The target is the putative signal protein with HD-GYP domain from Gammaproteobacteria.

Target sequence: MRRLGIYPVGSLVRLESQKLAVVIEQSPDSLLKPRVRVFYSAKLRSHVLVQDIDLSRPDCQDRIAQMESPTDWGFRDLEKLWLP

Starting binder sequence: PSLRDVARAISEALRSLPKEPSVEQYAAALAAVYDRYKDRFSPEELALVFNDSVEKQVDEIPPSSPAALRNLAEAFKLVNRRILAAVEEERRRQ

In silico complex, binder last:
């Protein structure tokens, strides 16, 4: 039995592409594929141009690999990425 | 020129460096490509192609040591800061 993942708005996630993003909008029809705001490359350990990705789109090849802890990464002020 | 030309220039610049490049050597190589193309493409386009091309370089032809990888990542951070600052400046003018 697979466990369903729920990624609340504001969650820090790592994508399979090794991008870090915050969840900005849940998708009720696709609980594992929310809309996310990418801001960081874990591969290069650097901030990148902010991009919004709807993981639920059929042409999207990326997916959430795991949740991440902001304190483990030293991020502060992540709420700026998802609060209006 | 196309963004494919930029990606190729990045790959060629990184591969032409000596063994075990310093942060300064990596940064100069990336900056030279940025300077060559910054008037021909938007800073947003350049931010995306630089990120993608350096990540591909790490995947396909990884630096020879953990220290070289750290130096590349540090150099990318320096050049990318310039590019992202240009993005912010352009957005302010709209």
């Amino acid at each position: 039995m697979r466990r369903l993942g729920i990624y609340p708005v504001g969650s820090l996630v790592r994508l399979e592409s090794q991008k870090l993003a915050v969840v900005i909008e849940q998708s009720p029809d696709s609980l594992l594929k929310p809309r996310v705001r990418v801001f960081y490359s874990a591969k290069l350990r650097s901030h990148v141009l902010v991009q919004d990705i709807d993981l639920s789109r059929p042409d999207c090849q990326d997916r959430i690999a795991q949740m991440e802890s902001p304190t483990d990464w030293g991020f502060r002020d992540l709420e700026k990425l998802w609060l209006p | 020129p196309s963004l494919r030309d930029v990606a190729r220039a990045i790959s060629e610049a990184l591969r032409s460096l000596p063994k075990e490049p310093s942060v300064e050597q990596y940064a100069a190589a990336l900056a030279a490509v940025y300077d060559r193309y910054k008037d021909r493409f938007s800073p947003e386009e350049l931010a995306l192609v630089f990120n993608d091309s350096v990540e591909k370089q790490v995947d396909e032809i990884p630096p020879s040591s953990p220290a070289a990888l750290r130096n590349l990542a540090e150099a990318f951070k320096l050049v990318n800061r310039r590019i992202l600052a240009a993005v912010e400046e352009e957005r302010r003018r709209q």

All structures and binding outcomes here were computed, and none was measured in an experiment.

The first design combined L48M and E55Y in the binder's third helix. Leu48 had packed against target Leu49 and Gln51, while Glu55 had formed a salt bridge with target Lys19, hydrogen-bonded to Ser41, and touched Lys43 and Leu44. The pair was predicted to destabilize the complex severely, leaving no reliable binding pose. Losing the charged partner of Lys19 was a plausible cause, although the two mutations could not be separated.

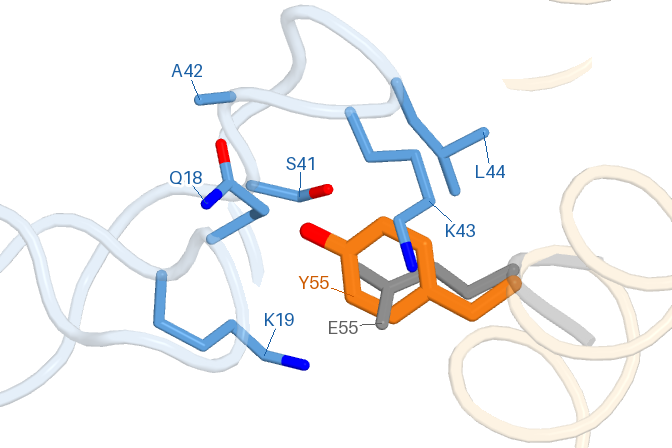
E55Y is overlaid on the earlier pose near target Lys19, Ser41, Lys43 and Leu44, with the old side chain gray, the new one orange and target residues blue. Throughout, dashed lines are the polar contacts of just the one model drawn; the description keeps to bonds found in a majority of the models.

The starting sequence remained the working design and next received D59W. Binder Asp59 had rested against target Lys43 and formed a salt bridge with it. Affinity was expected to fall sharply, and the complex could not be modelled with confidence. Tryptophan probably cost the charge pairing while adding awkward bulk.

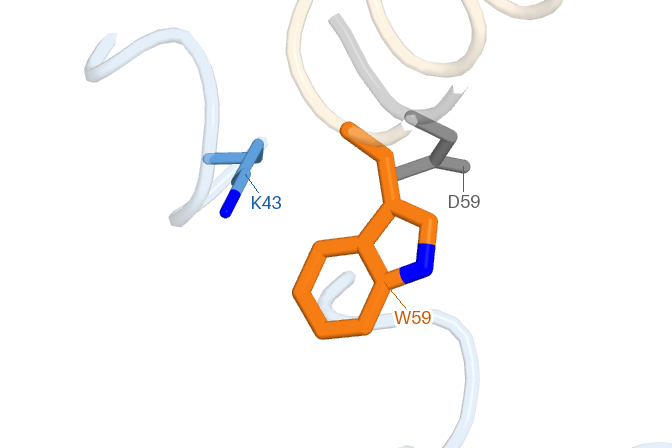
D59W is shown with target Lys43.

E44Q and E55G came together. Binder Glu44 had only grazed target Leu49, whereas Glu55 had engaged Lys19, Ser41, Lys43 and Leu44. This design was expected to reduce affinity. Gln44 packed against Leu49, but Gly55 kept almost none of the glutamate's contacts, and binder Asn51 lost its hydrogen bond to Lys19. Removing the carboxylate, with a residue that also favors helices poorly, seemed the likelier culprit.

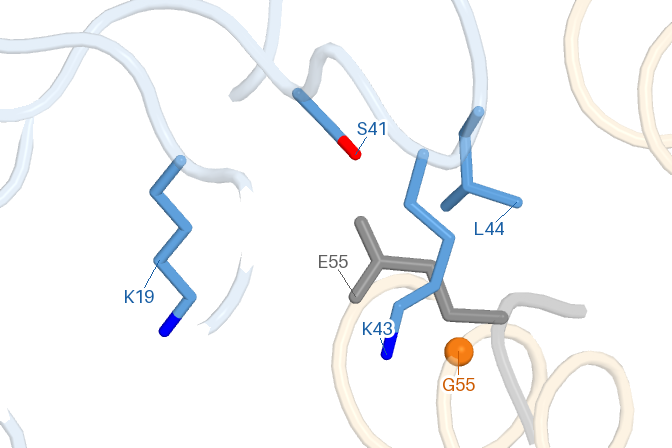
E55G is shown with target Lys19, Ser41, Lys43 and Leu44.

N51Q lengthened a binder side chain that had hydrogen-bonded to target Lys19 and packed against Val48. Predicted affinity was essentially unchanged. Gln51 kept the packing without the hydrogen bond, suggesting that this bond was dispensable. The starting sequence stayed in place.

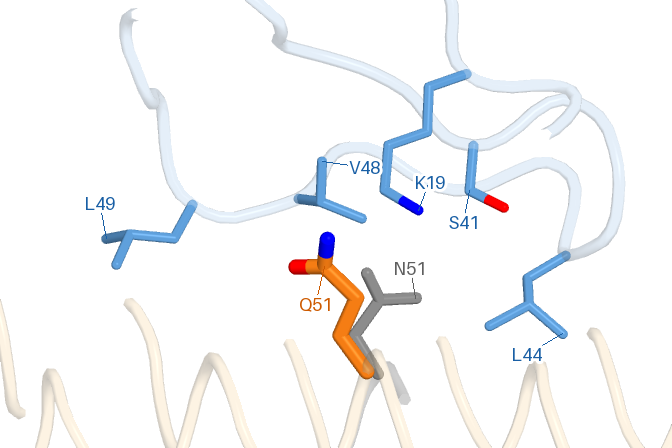
N51Q is shown with target Lys19, Ser41, Leu44, Val48 and Leu49.

In the binder's fourth helix, R81A replaced an arginine that had no persistent contact with the target. The mutation was predicted to stabilize the complex and entered the working design. Ala81 made no steady contact either, so the interface offered no explanation for the gain.

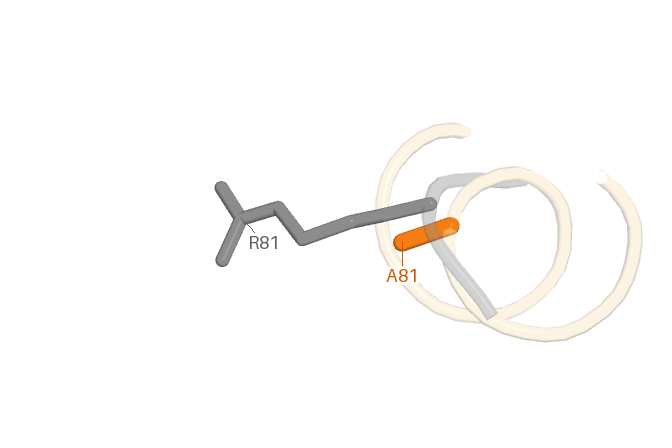
R81A is shown with no target residue near enough to draw.

V54I and A73L enlarged two binder residues, on the third and fourth helices, that had both packed against target Leu44. Together they were expected to reduce affinity. Both kept that contact, Leu73 also reached Arg45, and binder Asp59 gained packing against Lys43. However, binder Ala47 lost its contact with Leu49, Lys77 its packing against Ser46, and Asn51 its bond to Lys19. The combined bulk may have shifted the helices on the target.

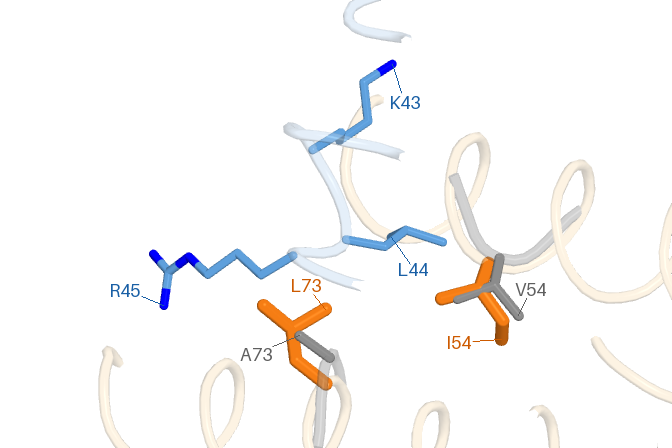
A73L and V54I are shown with target Lys43, Leu44 and Arg45.

L48F put an aromatic ring where the binder's leucine had lain against target Leu49 and Gln51. The predicted stability of the complex held about level, and the mutation was not kept. Phe48 packed against the same two residues, so the site apparently had room for a larger hydrophobic group without rewarding it.

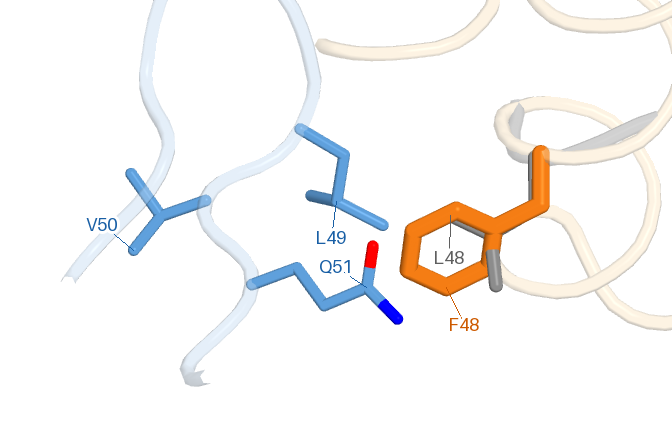
L48F is shown with target Leu49, Val50 and Gln51.

L48Q replaced the same leucine, and its packing against target Leu49 and Gln51, with a polar side chain. A reduction in affinity was expected. Gln48 only brushed those residues, and its amide was probably a poor match for the nonpolar side chain of Leu49.

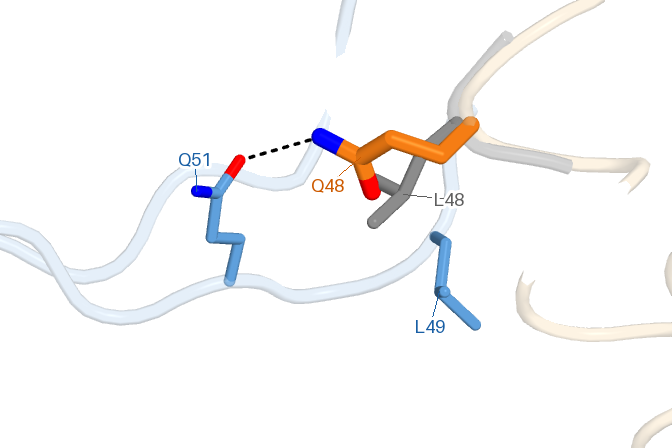
L48Q is shown with target Leu49 and Gln51.

F76V shrank a residue on the binder's fourth helix that had packed against target Leu44 and Ser46. It was predicted to destabilize the complex greatly, and no dependable pose emerged. Valine was probably too short to replace the ring's broad contact surface.

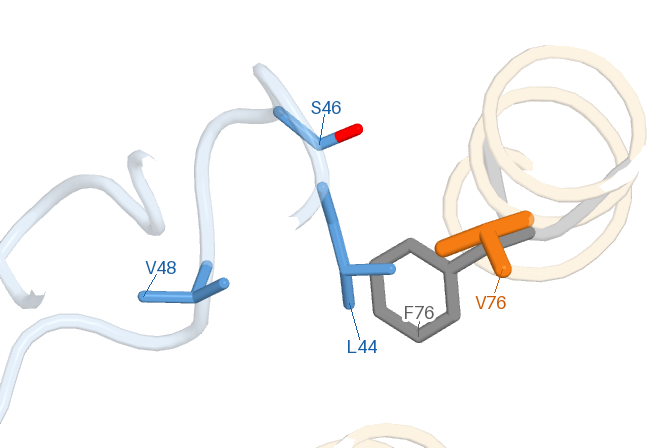
F76V is overlaid on the earlier pose near target Leu44, Ser46 and Val48.

L48V shortened the binder leucine that sat against target Leu49 and Gln51. Expected affinity stayed about the same, and leucine was retained. Val48 made only marginal contact, much as glutamine had. Their different outcomes suggested that nonpolar character mattered more here than close packing.

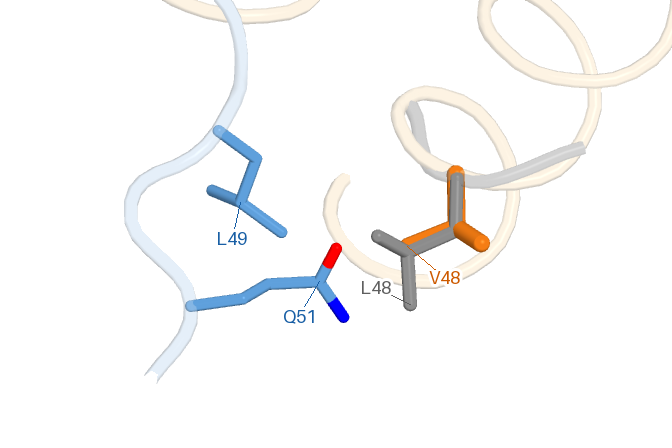
L48V is shown with target Leu49 and Gln51.

V58D introduced a charge on the binder's third helix, where the working design's valine lightly touched target Leu44. The model predicted severe destabilization and gave no trustworthy pose. So faint a contact hardly explained this, but a carboxylate may have been costly beside a leucine and close to the binder's own acidic Glu55 and Asp59.

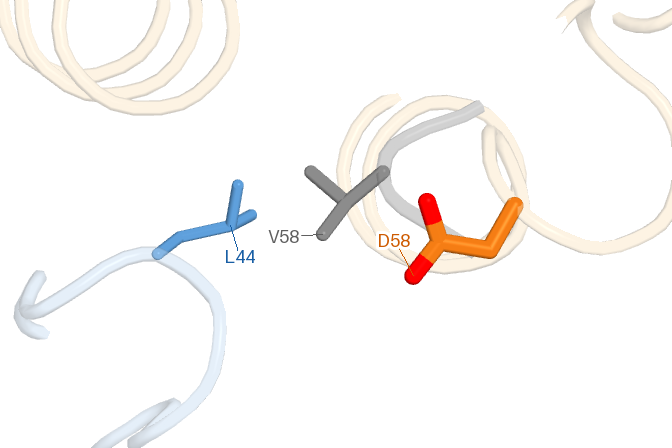
V58D is overlaid on the earlier pose near target Leu44.

E44K reversed the charge of binder Glu44, which in the working design packed against target Leu49. No appreciable change in affinity was expected, and the mutation was left out. Lys44 kept the packing, implying that the side chain's methylene groups mattered more than the charge at its tip.

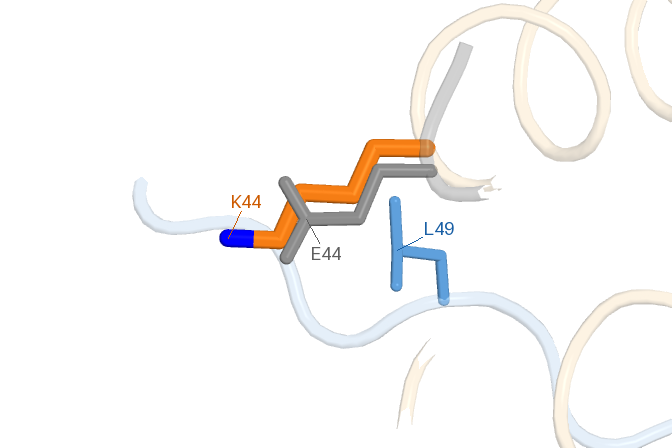
E44K is shown with target Leu49.

E44D preserved the charge but removed one methylene from that same glutamate beside target Leu49. This was expected to reduce affinity greatly. Asp44 scarcely reached Leu49, and binder Asn51 lost its bond to Lys19. Given the tolerance for lysine, length seemed important, although aspartate's weaker helix propensity may have contributed to so large a drop.

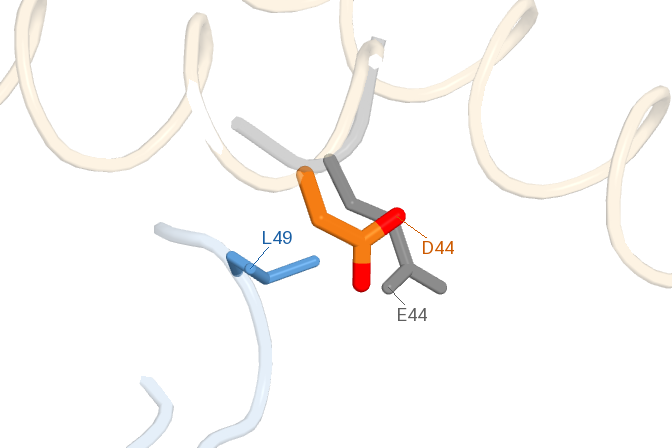
E44D is shown with target Leu49.

A47G removed the binder methyl group that had packed against target Leu49. The complex was predicted to be less stable. Gly47 hardly touched Leu49, and binder Glu44 lost its packing there too, although Phe76 gained contact with target Val48. Glycine probably both uncovered the leucine and loosened the helix.

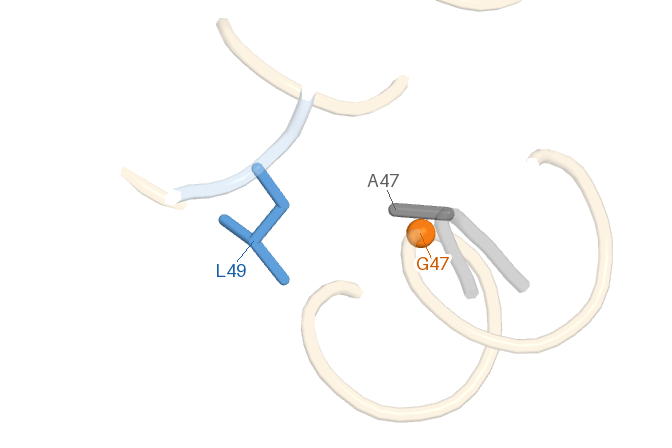
A47G is shown with target Leu49.

A73Q placed a longer, polar side chain where the binder's alanine had packed against target Leu44. It was expected to enhance affinity and joined R81A in the working design. Gln73 kept the Leu44 contact, packed against Arg45, and hydrogen-bonded to the backbone of Lys43. Leucine had also reached Arg45 but could not form that bond, which made the amide a plausible source of the gain. The comparison was imperfect because A73L had been paired with V54I.

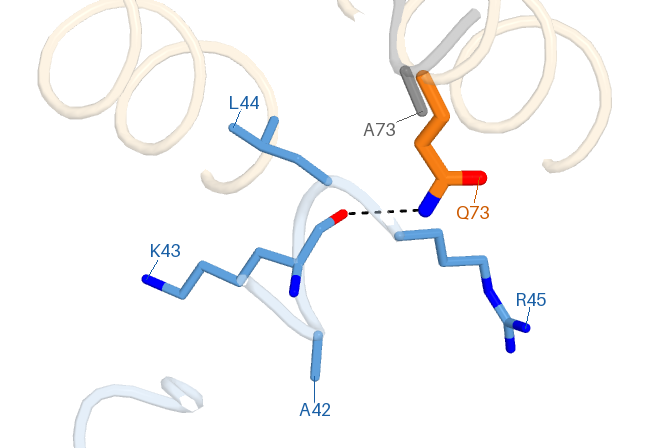
A73Q is shown with target Ala42, Lys43, Leu44 and Arg45.

A67E added a charge on the binder's fourth helix, at an alanine with no lasting target contact. Predicted stability was much the same, and alanine stayed. Glu67 also made no steady contact, consistent with a position outside the interface.

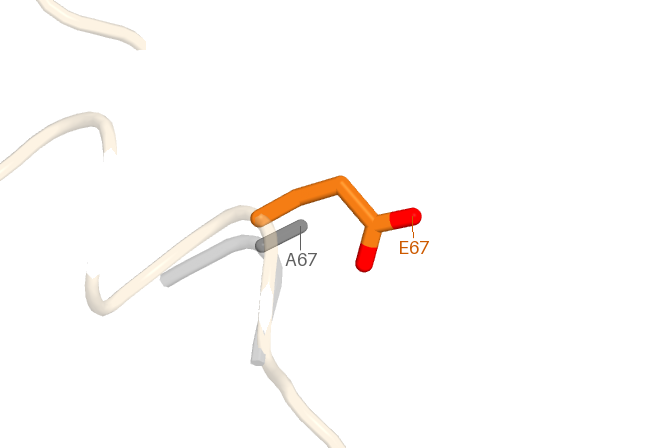
A67E is shown with no target residue near enough to draw.

N51L and E60Q changed the binder's third helix together. Asn51 had hydrogen-bonded to target Lys19 and packed against Val48, while Glu60 had no regular target contact. The pair was predicted to stabilize the complex, and both were carried forward. Leu51 packed against Val48 and Lys19, whereas Gln60 stayed clear of the target. Hydrophobic contact with the valine and the lysine's carbon chain may have outweighed a bond that N51Q had suggested was expendable, but neither mutation was tested alone.

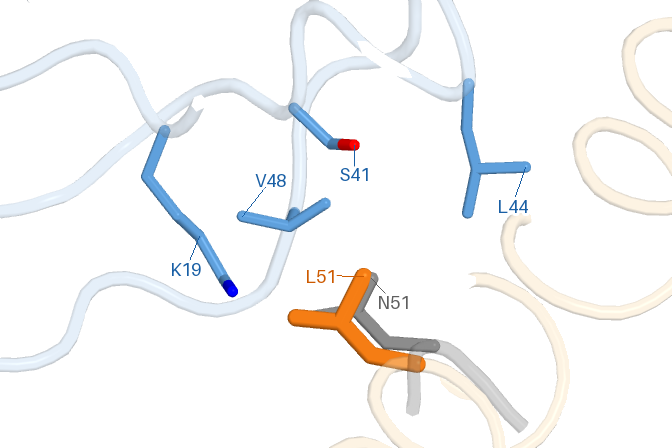
N51L is shown with target Lys19, Ser41, Leu44 and Val48.

The best design overall therefore carried N51L, E60Q, A73Q and R81A. It had a confidently modelled interface and was expected to bind much more strongly than the starting sequence.

Final binder sequence: PSLRDVARAISEALRSLPKEPSVEQYAAALAAVYDRYKDRFSPEELALVFLDSVEKQVDQIPPSSPAALRNLQEAFKLVNARILAAVEEERRRQ

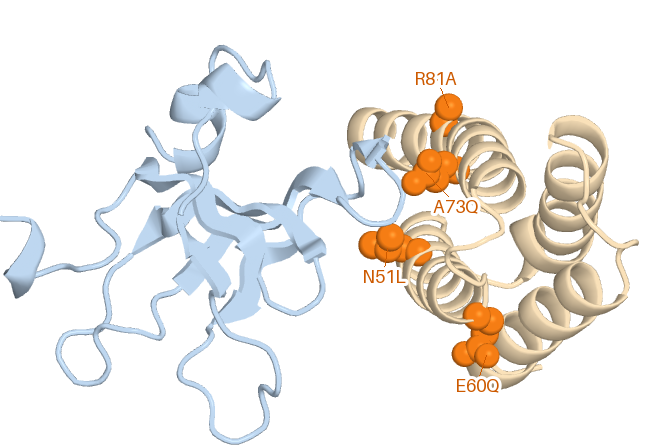
The final complex is shown with the target pale blue, the binder pale orange, and side chains that differ from the start as orange spheres.

The predictions favored a binder that covered two leucines in the target's loop. Around target Leu49, they favored a long side chain of either charge at binder position 44, alanine over glycine at 47, and a hydrophobic residue at 48, with Leu84 and Val87 completing the contact. Around target Leu44, they favored keeping the large ring of Phe76 and an uncharged residue at 58, alongside Val54.

Polar groups completed the modelled interface. Binder Glu55 and Asp59 paired with target Lys19 and Lys43, and designs that replaced either acid fared worse, although Glu55 was never mutated alone. Glutamine was favored at 73, where it bonded to the target backbone, as did the untested Lys77 and Asn80. Leucine appeared to suit 51, with the caveat that it arrived alongside E60Q. The predictions argued against aspartate at 44 or 58, glutamine at 48, valine at 76, glycine in the contacting stretch of the third helix, and enlarging 54 and 73 together with hydrophobic side chains.